# Shaping a minibinder for a C40 peptidase from Nibrella

Let's begin with a tryptophan. It sits on a loop of our target, a C40 family peptidase from Nibrella, and offers a broad aromatic face to an approaching protein. Our binder has 71 residues and lays a long first helix across the site, with two more helices alongside. Every structure and binding effect you will meet here is computed, not measured.

Here is the target: MSASVQAKPTTPHVTKFAHKYVSVRYVWGGSTPRGFDCSGFTKYCFQRFGIRLPRASWEQGKMGTPVKKEKARPGDLIFFRGKINKGSQIQHVGIITDVDRGRIRFIHSITNKGVRYDWLSVSYYQKRMLGIRRVLKV

And here is the starting binder: MTERELLDMQFALDEARNEVIARHRAAGRPEPPEHEEDTRALMASEGPVIEIQKPYVREYLALVAELEAAQ

Modelled complex:
């Protein structure tokens, strides 16, 4: 019977928390449930679990430890370059929610849809992915 | 609007927010408020990167206005 080991409330489950905000609208500059932008959403979600992410997505990309795509797991942050500056600067961020044999799904705030899930295998995201970071201790 | 155009607007808006934050950091100021005043500050700003970003912000503001008018 192993369920008792899983009952500790101090273990963050940021992906379950993030799911509660599906469809909350995108608001440029937003970081509350009244509306989120991409890095405001991640900051809001992780703050509940005692992890203070900085406001800018590129700064969040410096937090925690780098994770190879093959080692990704739920709760990791995933980062993408921008539209205008196509170099290696991080401009967009999401939270990985599912990993299954290299298939990665993430939750993030986007325009016109609000908070939603997307697959990394979609060409737009695949071509723009820059890295993955683990900020959770476990 | 096509899915590609929506995603392009999305990523351009995220980039514009980061530019506002970077400008506040460079000036030694606290991060800007997380509301529509940041949009106004962006649109009043000048600079080669900002000018590229403004059309995406205008498109976003037009979309918001359209949705509010449909209420």
């Amino acid at each position: 019977m192993s369920a008792s080991v899983q009952a500790k409330p101090t273990t963050p489950h940021v992906t379950k928390f993030a799911h509660k905000y599906v469809s909350v609208r995108y608001v440029w500059g937003g970081s509350t449930p009244r509306g989120f932008d991409c890095s405001g959403f991640t900051k809001y979600c992780f703050q509940r679990f005692g992890i203070r992410l900085p406001r800018a997505s590129w700064e969040q990309g410096k937090m925690g430890t780098p994770v190879k795509k093959e080692k990704a797991r739920p709760g990791d942050l995933i980062f993408f370059r921008g539209k205008i500056n196509k170099g290696s600067q991080i401009q967009h961020v999401g939270i990985i929610t599912d990993v299954d044999r290299g298939r990665i799904r993430f939750i993030h705030s986007i325009t016109n849809k609000g908070v939603r899930y997307d697959w990394l295998s979609v060409s737009y995201y695949q071509k723009r992915m820059l890295g993955i970071r683990r900020v959770l201790k476990v | 609007m096509t899915e590609r155009e929506l995603l392009d607007m999305q990523f351009a808006l995220d980039e514009a927010r980061n530019e506002v934050i970077a400008r506040h950091r460079a000036a030694g100021r606290p991060e800007p408020p997380e509301h529509e005043e940041d949009t106004r500050a962006l649109m009043a700003s000048e600079g080669p990167v900002i000018e590229i970003q403004k059309p995406y912000v205008r498109e976003y503001l037009a979309l918001v206005a359209e949705l509010e008018a449909a209420q």

That tryptophan is the target's W28. In each trial we make one change to the binder, always starting from the best design so far and comparing the result with it.

## Helix 1 at the target's Y124 and Y125

For binding to the target, F11Y is predicted to be harmful. The binder's F11, on helix 1, nestles among the target's F80, G82, K83, H92, Y124, Y125 and R128. With tyrosine there, the complex cannot be modelled reliably, so we have no new contacts to read. Tyrosine adds only a hydroxyl, but such an enclosed pocket may offer it neither room nor a hydrogen-bond partner.

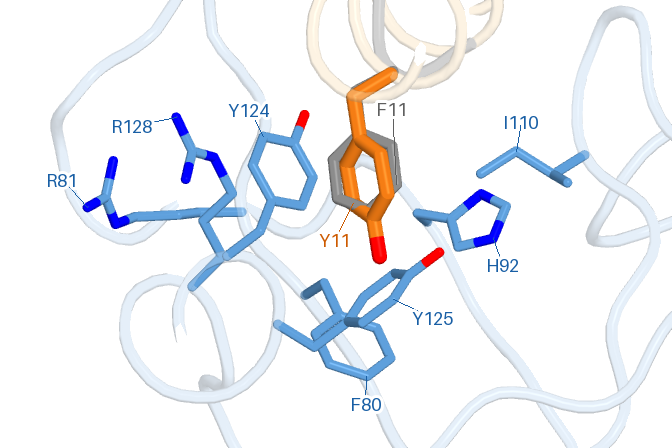
F11Y is shown near the target's F80, H92, Y124 and Y125, with the old side chain gray, the new one orange and the target's residues blue. In every panel, a dashed line is a polar contact in that particular model; only those that persist from model to model count as bonds in the text.

Now take L7K; this binder is predicted to underperform the best design so far. One turn before F11, the binder's L7 rests against the target's Y124 and Y125 and makes a backbone hydrogen bond with Y124. The lysine variant has no dependable placement. Plausibly, a flexible, charged side chain covers those rings less well than leucine does.

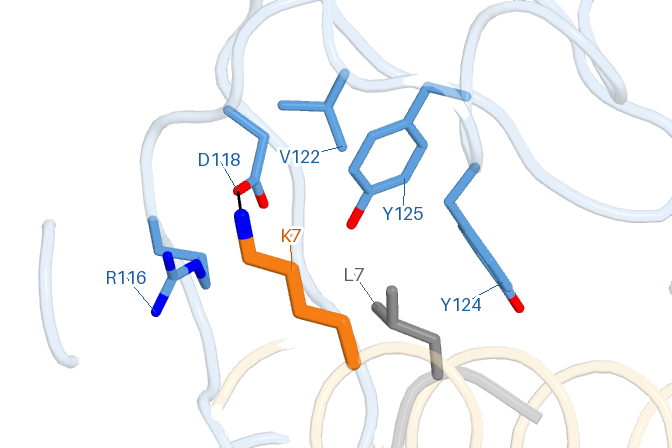
L7K is shown with the target's R116, D118, Y124 and Y125.

The computed effect of L7I on binding is unfavorable. Again we replace the leucine that lies on the target's two tyrosines, and again the pose is uncertain. Isoleucine is just as hydrophobic, but it branches closer to the backbone, which suggests that shape matters here as well as chemistry.

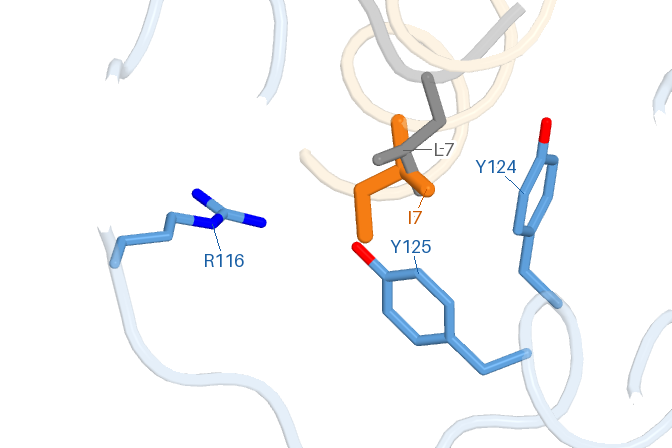
L7I is shown with the target's R116, Y124 and Y125.

## Around the target's K83, I84 and Y124

The Q53L variant is expected to bind more tightly than the best design so far. The glutamine, on helix 3, has no lasting contact with the target, whereas leucine reaches the target's I84, a natural nonpolar partner. Elsewhere, the binder's L13 meets the target's T111, and the binder's R17 forms a salt bridge with the target's D37, while the bridge from the binder's E34 to the target's R55 disappears. The new hydrophobic contact is a likely contributor, and we carry Q53L forward.

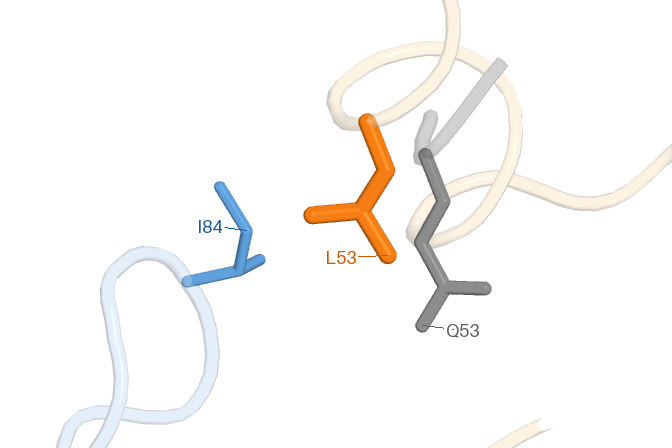
Q53L is shown with the target's I84.

For target binding, D8I is predicted to be very harmful. The binder's D8, on helix 1, lies against the target's K83 and Y124 and hydrogen-bonds to that tyrosine. Isoleucine yields no trustworthy pose. Its side chain cannot make that bond, and it removes a negative charge beside a lysine, so this spot probably calls for a polar partner.

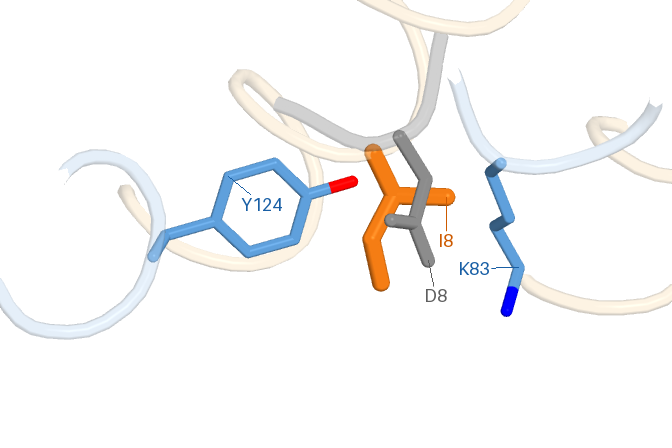
D8I is shown with the target's K83 and Y124.

When we assess F11L, the binder is predicted to fall far below the best design so far. We are back in the pocket lined by the target's F80, H92, Y124 and Y125, and the leucine variant cannot be placed with confidence. Leucine is smaller than phenylalanine and lacks its flat face. Together with the tyrosine result, this suggests a pocket suited to an unsubstituted aromatic ring.

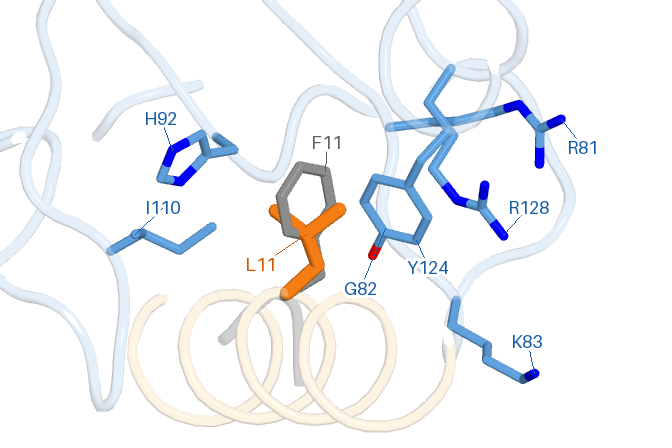
F11L is shown with the target's K83, H92, Y124 and R128.

The modelled effect of A12V on binding is unfavorable. The binder's A12, on helix 1, touches the target's K83; valine keeps that contact and adds I84. So an extra contact is no guarantee. The contacts don't explain the loss, although valine is generally less comfortable in a helix than alanine.

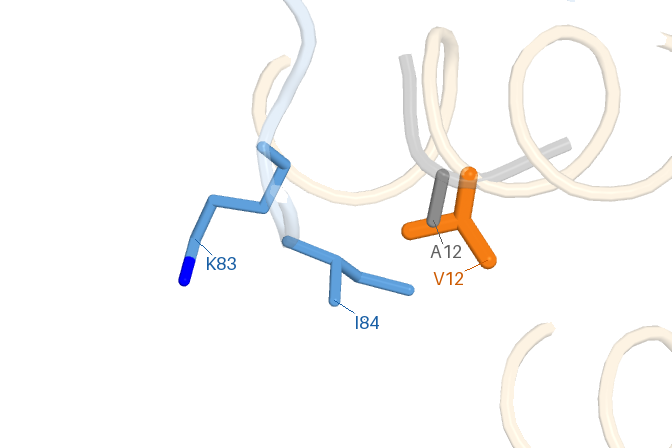
A12V is shown with the target's K83 and I84.

The L7Y variant is expected to bind less tightly than the best design so far. Tyrosine still lies against the target's Y124 and Y125, but the backbone hydrogen bond to Y124 is gone, even as the binder's E34 regains its salt bridge with the target's R55. The larger ring may nudge the helix out of position. Charged, beta-branched and aromatic replacements all fall short here, pointing to leucine's particular fit.

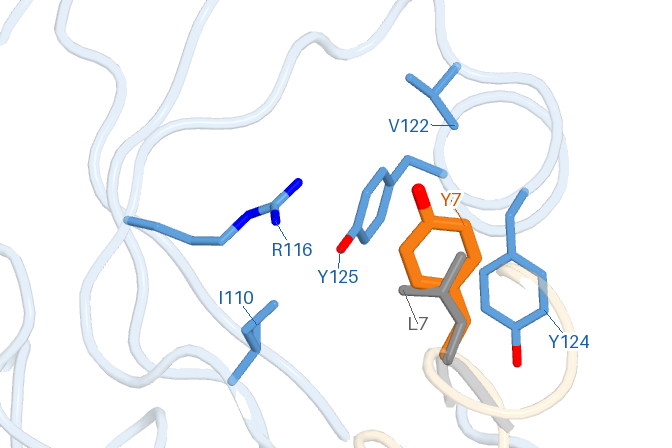
L7Y is shown with the target's I110, R116, Y124 and Y125.

## Helix 2 beside the target's W28

For binding, L42P is predicted to be detrimental. The binder's L42, on helix 2, leans on the target's W28, and proline keeps no regular target contact. Helix 1 rearranges its contacts too: the binder's E3 and Q10 gain hydrogen bonds to the target's N112 and T111, while its Q10, L13 and I21 lose touch with the target's H92, T111 and R55, respectively. Proline lacks the backbone hydrogen a helix needs, so distortion of helix 2 is a reasonable guess.

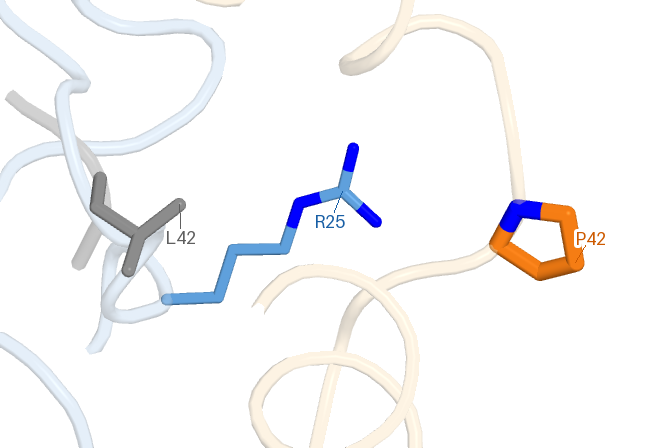
L42P is shown near the target's R25, with the old binder laid onto the new pose.

With L42I, the binder is predicted to outperform the best design so far by a wide margin. Isoleucine also gives up leucine's steady contact with the target's W28 in this model, so that loss alone cannot explain the proline result. The binder's V57 now reaches W28 and its E34 meets the target's G29, while its V20 leaves W28 and its L13 loses a backbone hydrogen bond there. Perhaps the helices settle differently around the tryptophan, but the contacts give no clear explanation. We keep L42I.

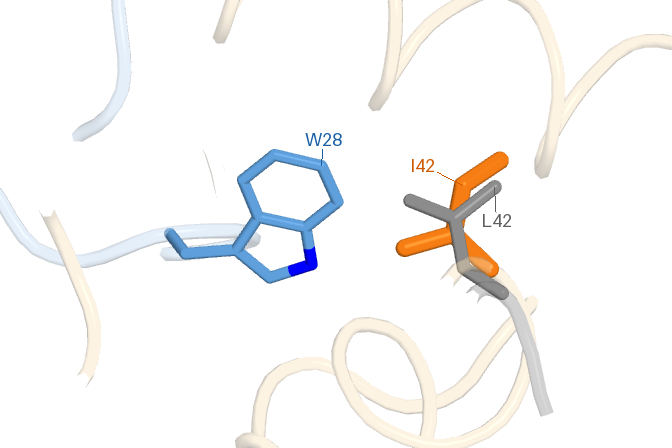
L42I is shown with the target's W28.

## Polar contacts along the target's loops and W58

The computed effect of N18Q on binding is strongly unfavorable. The binder's N18, on helix 1, hydrogen-bonds to the target's S57 and Q91, including Q91's backbone, and rests against W58. Glutamine leaves us without a reliable pose. It carries the same amide on a chain one carbon longer, which probably overshoots this closely spaced set of partners.

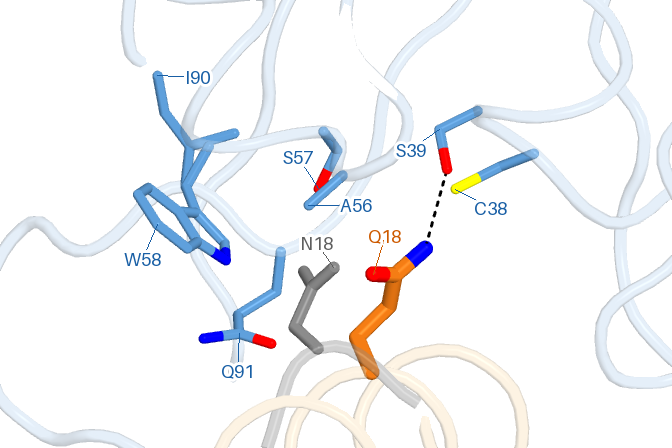
N18Q is shown with the target's S57, W58, I90 and Q91.

The Y60F variant is expected to bind much less tightly than the best design so far. On helix 3, the binder's Y60 touches the target's Y26 and W28 and hydrogen-bonds to W28's backbone. Phenylalanine retains only the packing against W28. Contacts also shift along helix 1, where the binder's L6 trades the target's T111 and K113 for N112. The missing hydroxyl is the likely cause: the same group that is unwelcome at binder position 11 has a partner here.

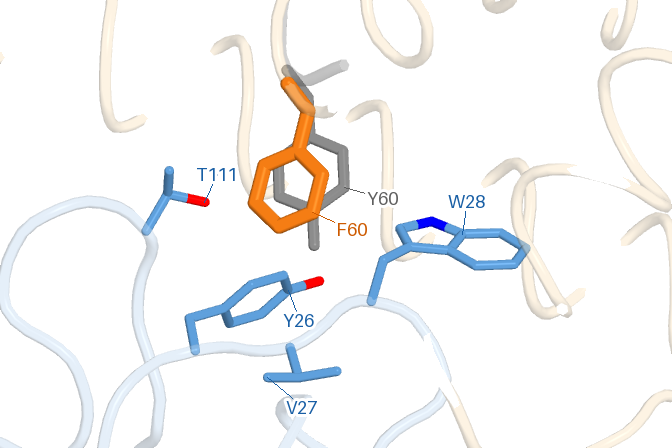
Y60F is shown with the target's Y26, V27, W28 and T111.

## Helix 2 and the rim of the interface

For binding to the target, A22E is predicted to be harmful. The binder's A22, late in helix 1, only grazes the target's W58. Glutamate lies against that ring and hydrogen-bonds to the target's Q89, and the binder's L6 picks up the target's N112. These gains don't account for the outcome; possibly, shielding a charge from water costs more than the new bond repays.

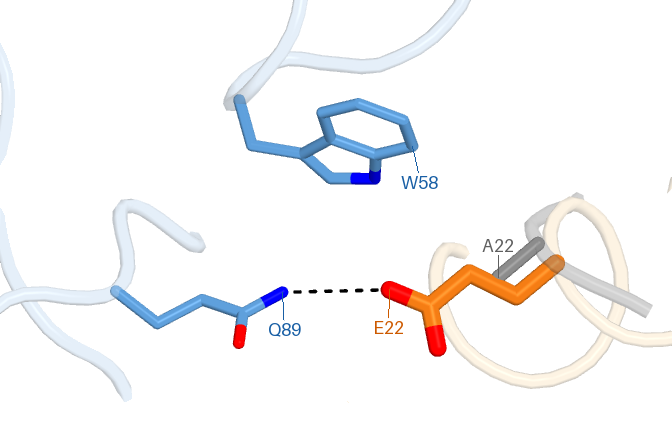
A22E is shown with the target's W58 and Q89.

Consider E34K; this binder is predicted to do worse than the best design so far. The binder's E34, in the loop after helix 1, touches the target's G29 and hydrogen-bonds to S31. Lysine merely brushes both, although the binder's L6 again gains the target's N112. Losing the hydrogen bond probably matters, and a positive charge may be poorly suited to the neighborhood of the target's R55.

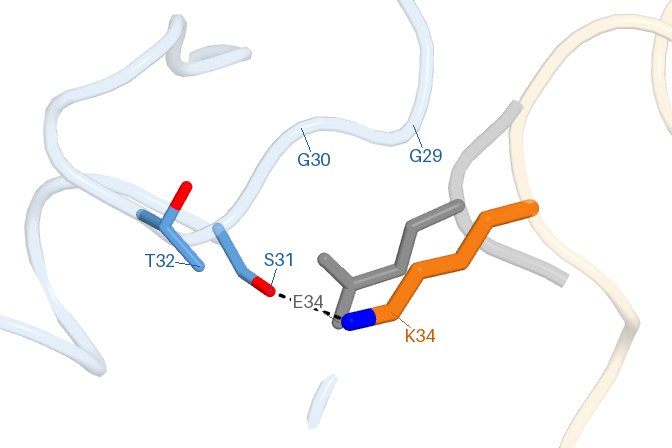
E34K is shown with the target's G29, G30, S31 and T32.

The modelled effect of D38F on binding is strongly favorable. The binder's D38, on helix 2, hardly reaches the target's W28, while phenylalanine settles against both W28 and G29. The binder's L13 recovers its backbone hydrogen bond with W28, and its D14 and R17 gain contacts with the target's Q91 and D37. Meanwhile its R17 and E34 let go of G29. A ring plausibly covers this tryptophan and glycine surface much better than a short, charged side chain can. D38F stays in the design.

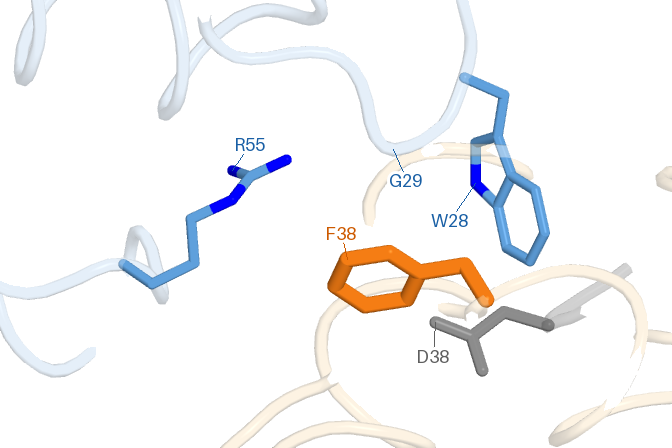
D38F is shown with the target's W28, G29 and R55.

## Salt bridges at the ends of helix 1

The E3D variant is expected to bind about as tightly as the best design so far. The binder's E3 forms a salt bridge with the target's R116, and the shorter aspartate holds no persistent target contact. Apparently this bridge contributes little, as is common where water competes for the charges. We stay with glutamate.

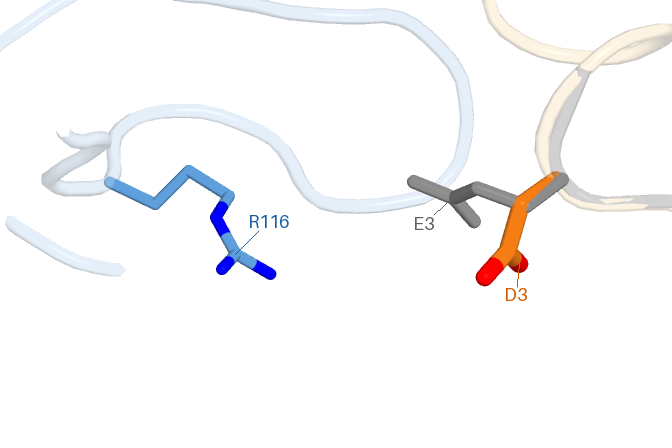
E3D is shown with the target's R116.

For target binding, R25P is predicted to be severely harmful. The binder's R25, near the end of helix 1, forms a salt bridge with the target's E59, and proline has no steady partner. The binder's D14 also loses the target's Q91, and its E31 loses the target's R55. Proline both removes the charge and may disrupt the helix, and this trial cannot separate those effects.

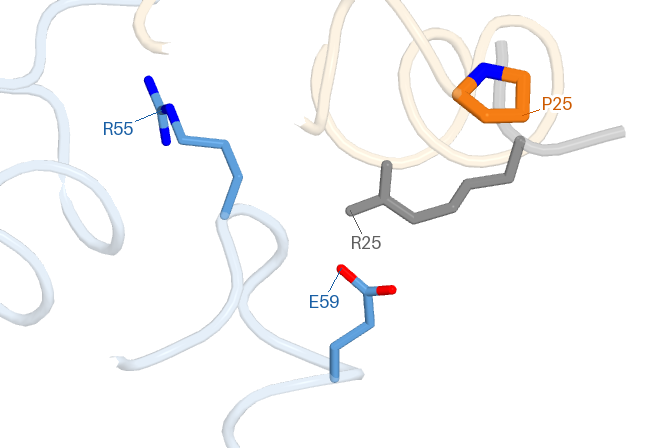
R25P is shown with the target's R55 and E59.

## The whole interface

The best design overall carries Q53L, L42I and D38F. It is predicted to bind far better than the starting binder, with a confidently modelled interface in which its I42 does contact the target's W28.

Here is its sequence: MTERELLDMQFALDEARNEVIARHRAAGRPEPPEHEEFTRAIMASEGPVIEILKPYVREYLALVAELEAAQ

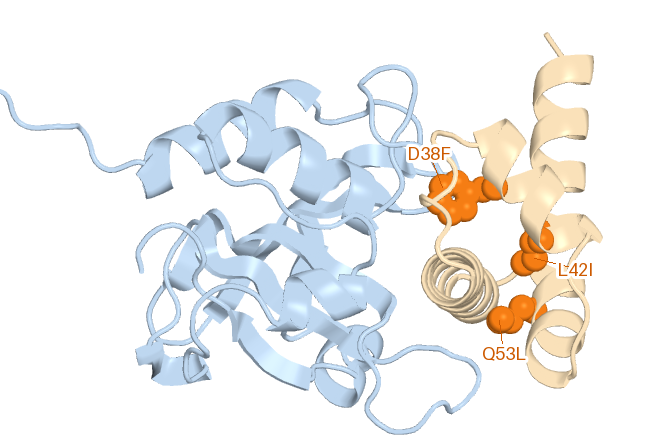
The whole final complex is shown, with the target pale blue, the binder pale orange and the side chains that differ from the start as orange spheres.

So what does this target want? The predictions favor phenylalanine at binder position 11, in the aromatic pocket, and leucine at 7, against the target's Y124 and Y125. Around the target's W28, they favor phenylalanine at binder position 38, isoleucine at 42 and tyrosine, with its hydroxyl, at 60. Leucine at binder position 53 suits the target's I84.

Among the binder's polar residues, the predictions favor keeping D8 for the target's Y124, N18 for S57 and Q91, E34 for S31 and R25 opposite E59. Binder position 3 tolerates either acid.

They weigh against proline at binder positions 25 and 42, against replacing the small alanines at 12 and 22 with valine and glutamate, and against altering the length or shape of side chains that already fit closely. The predicted gains come from hydrophobic side chains on helices 2 and 3, with helix 1 left as it is.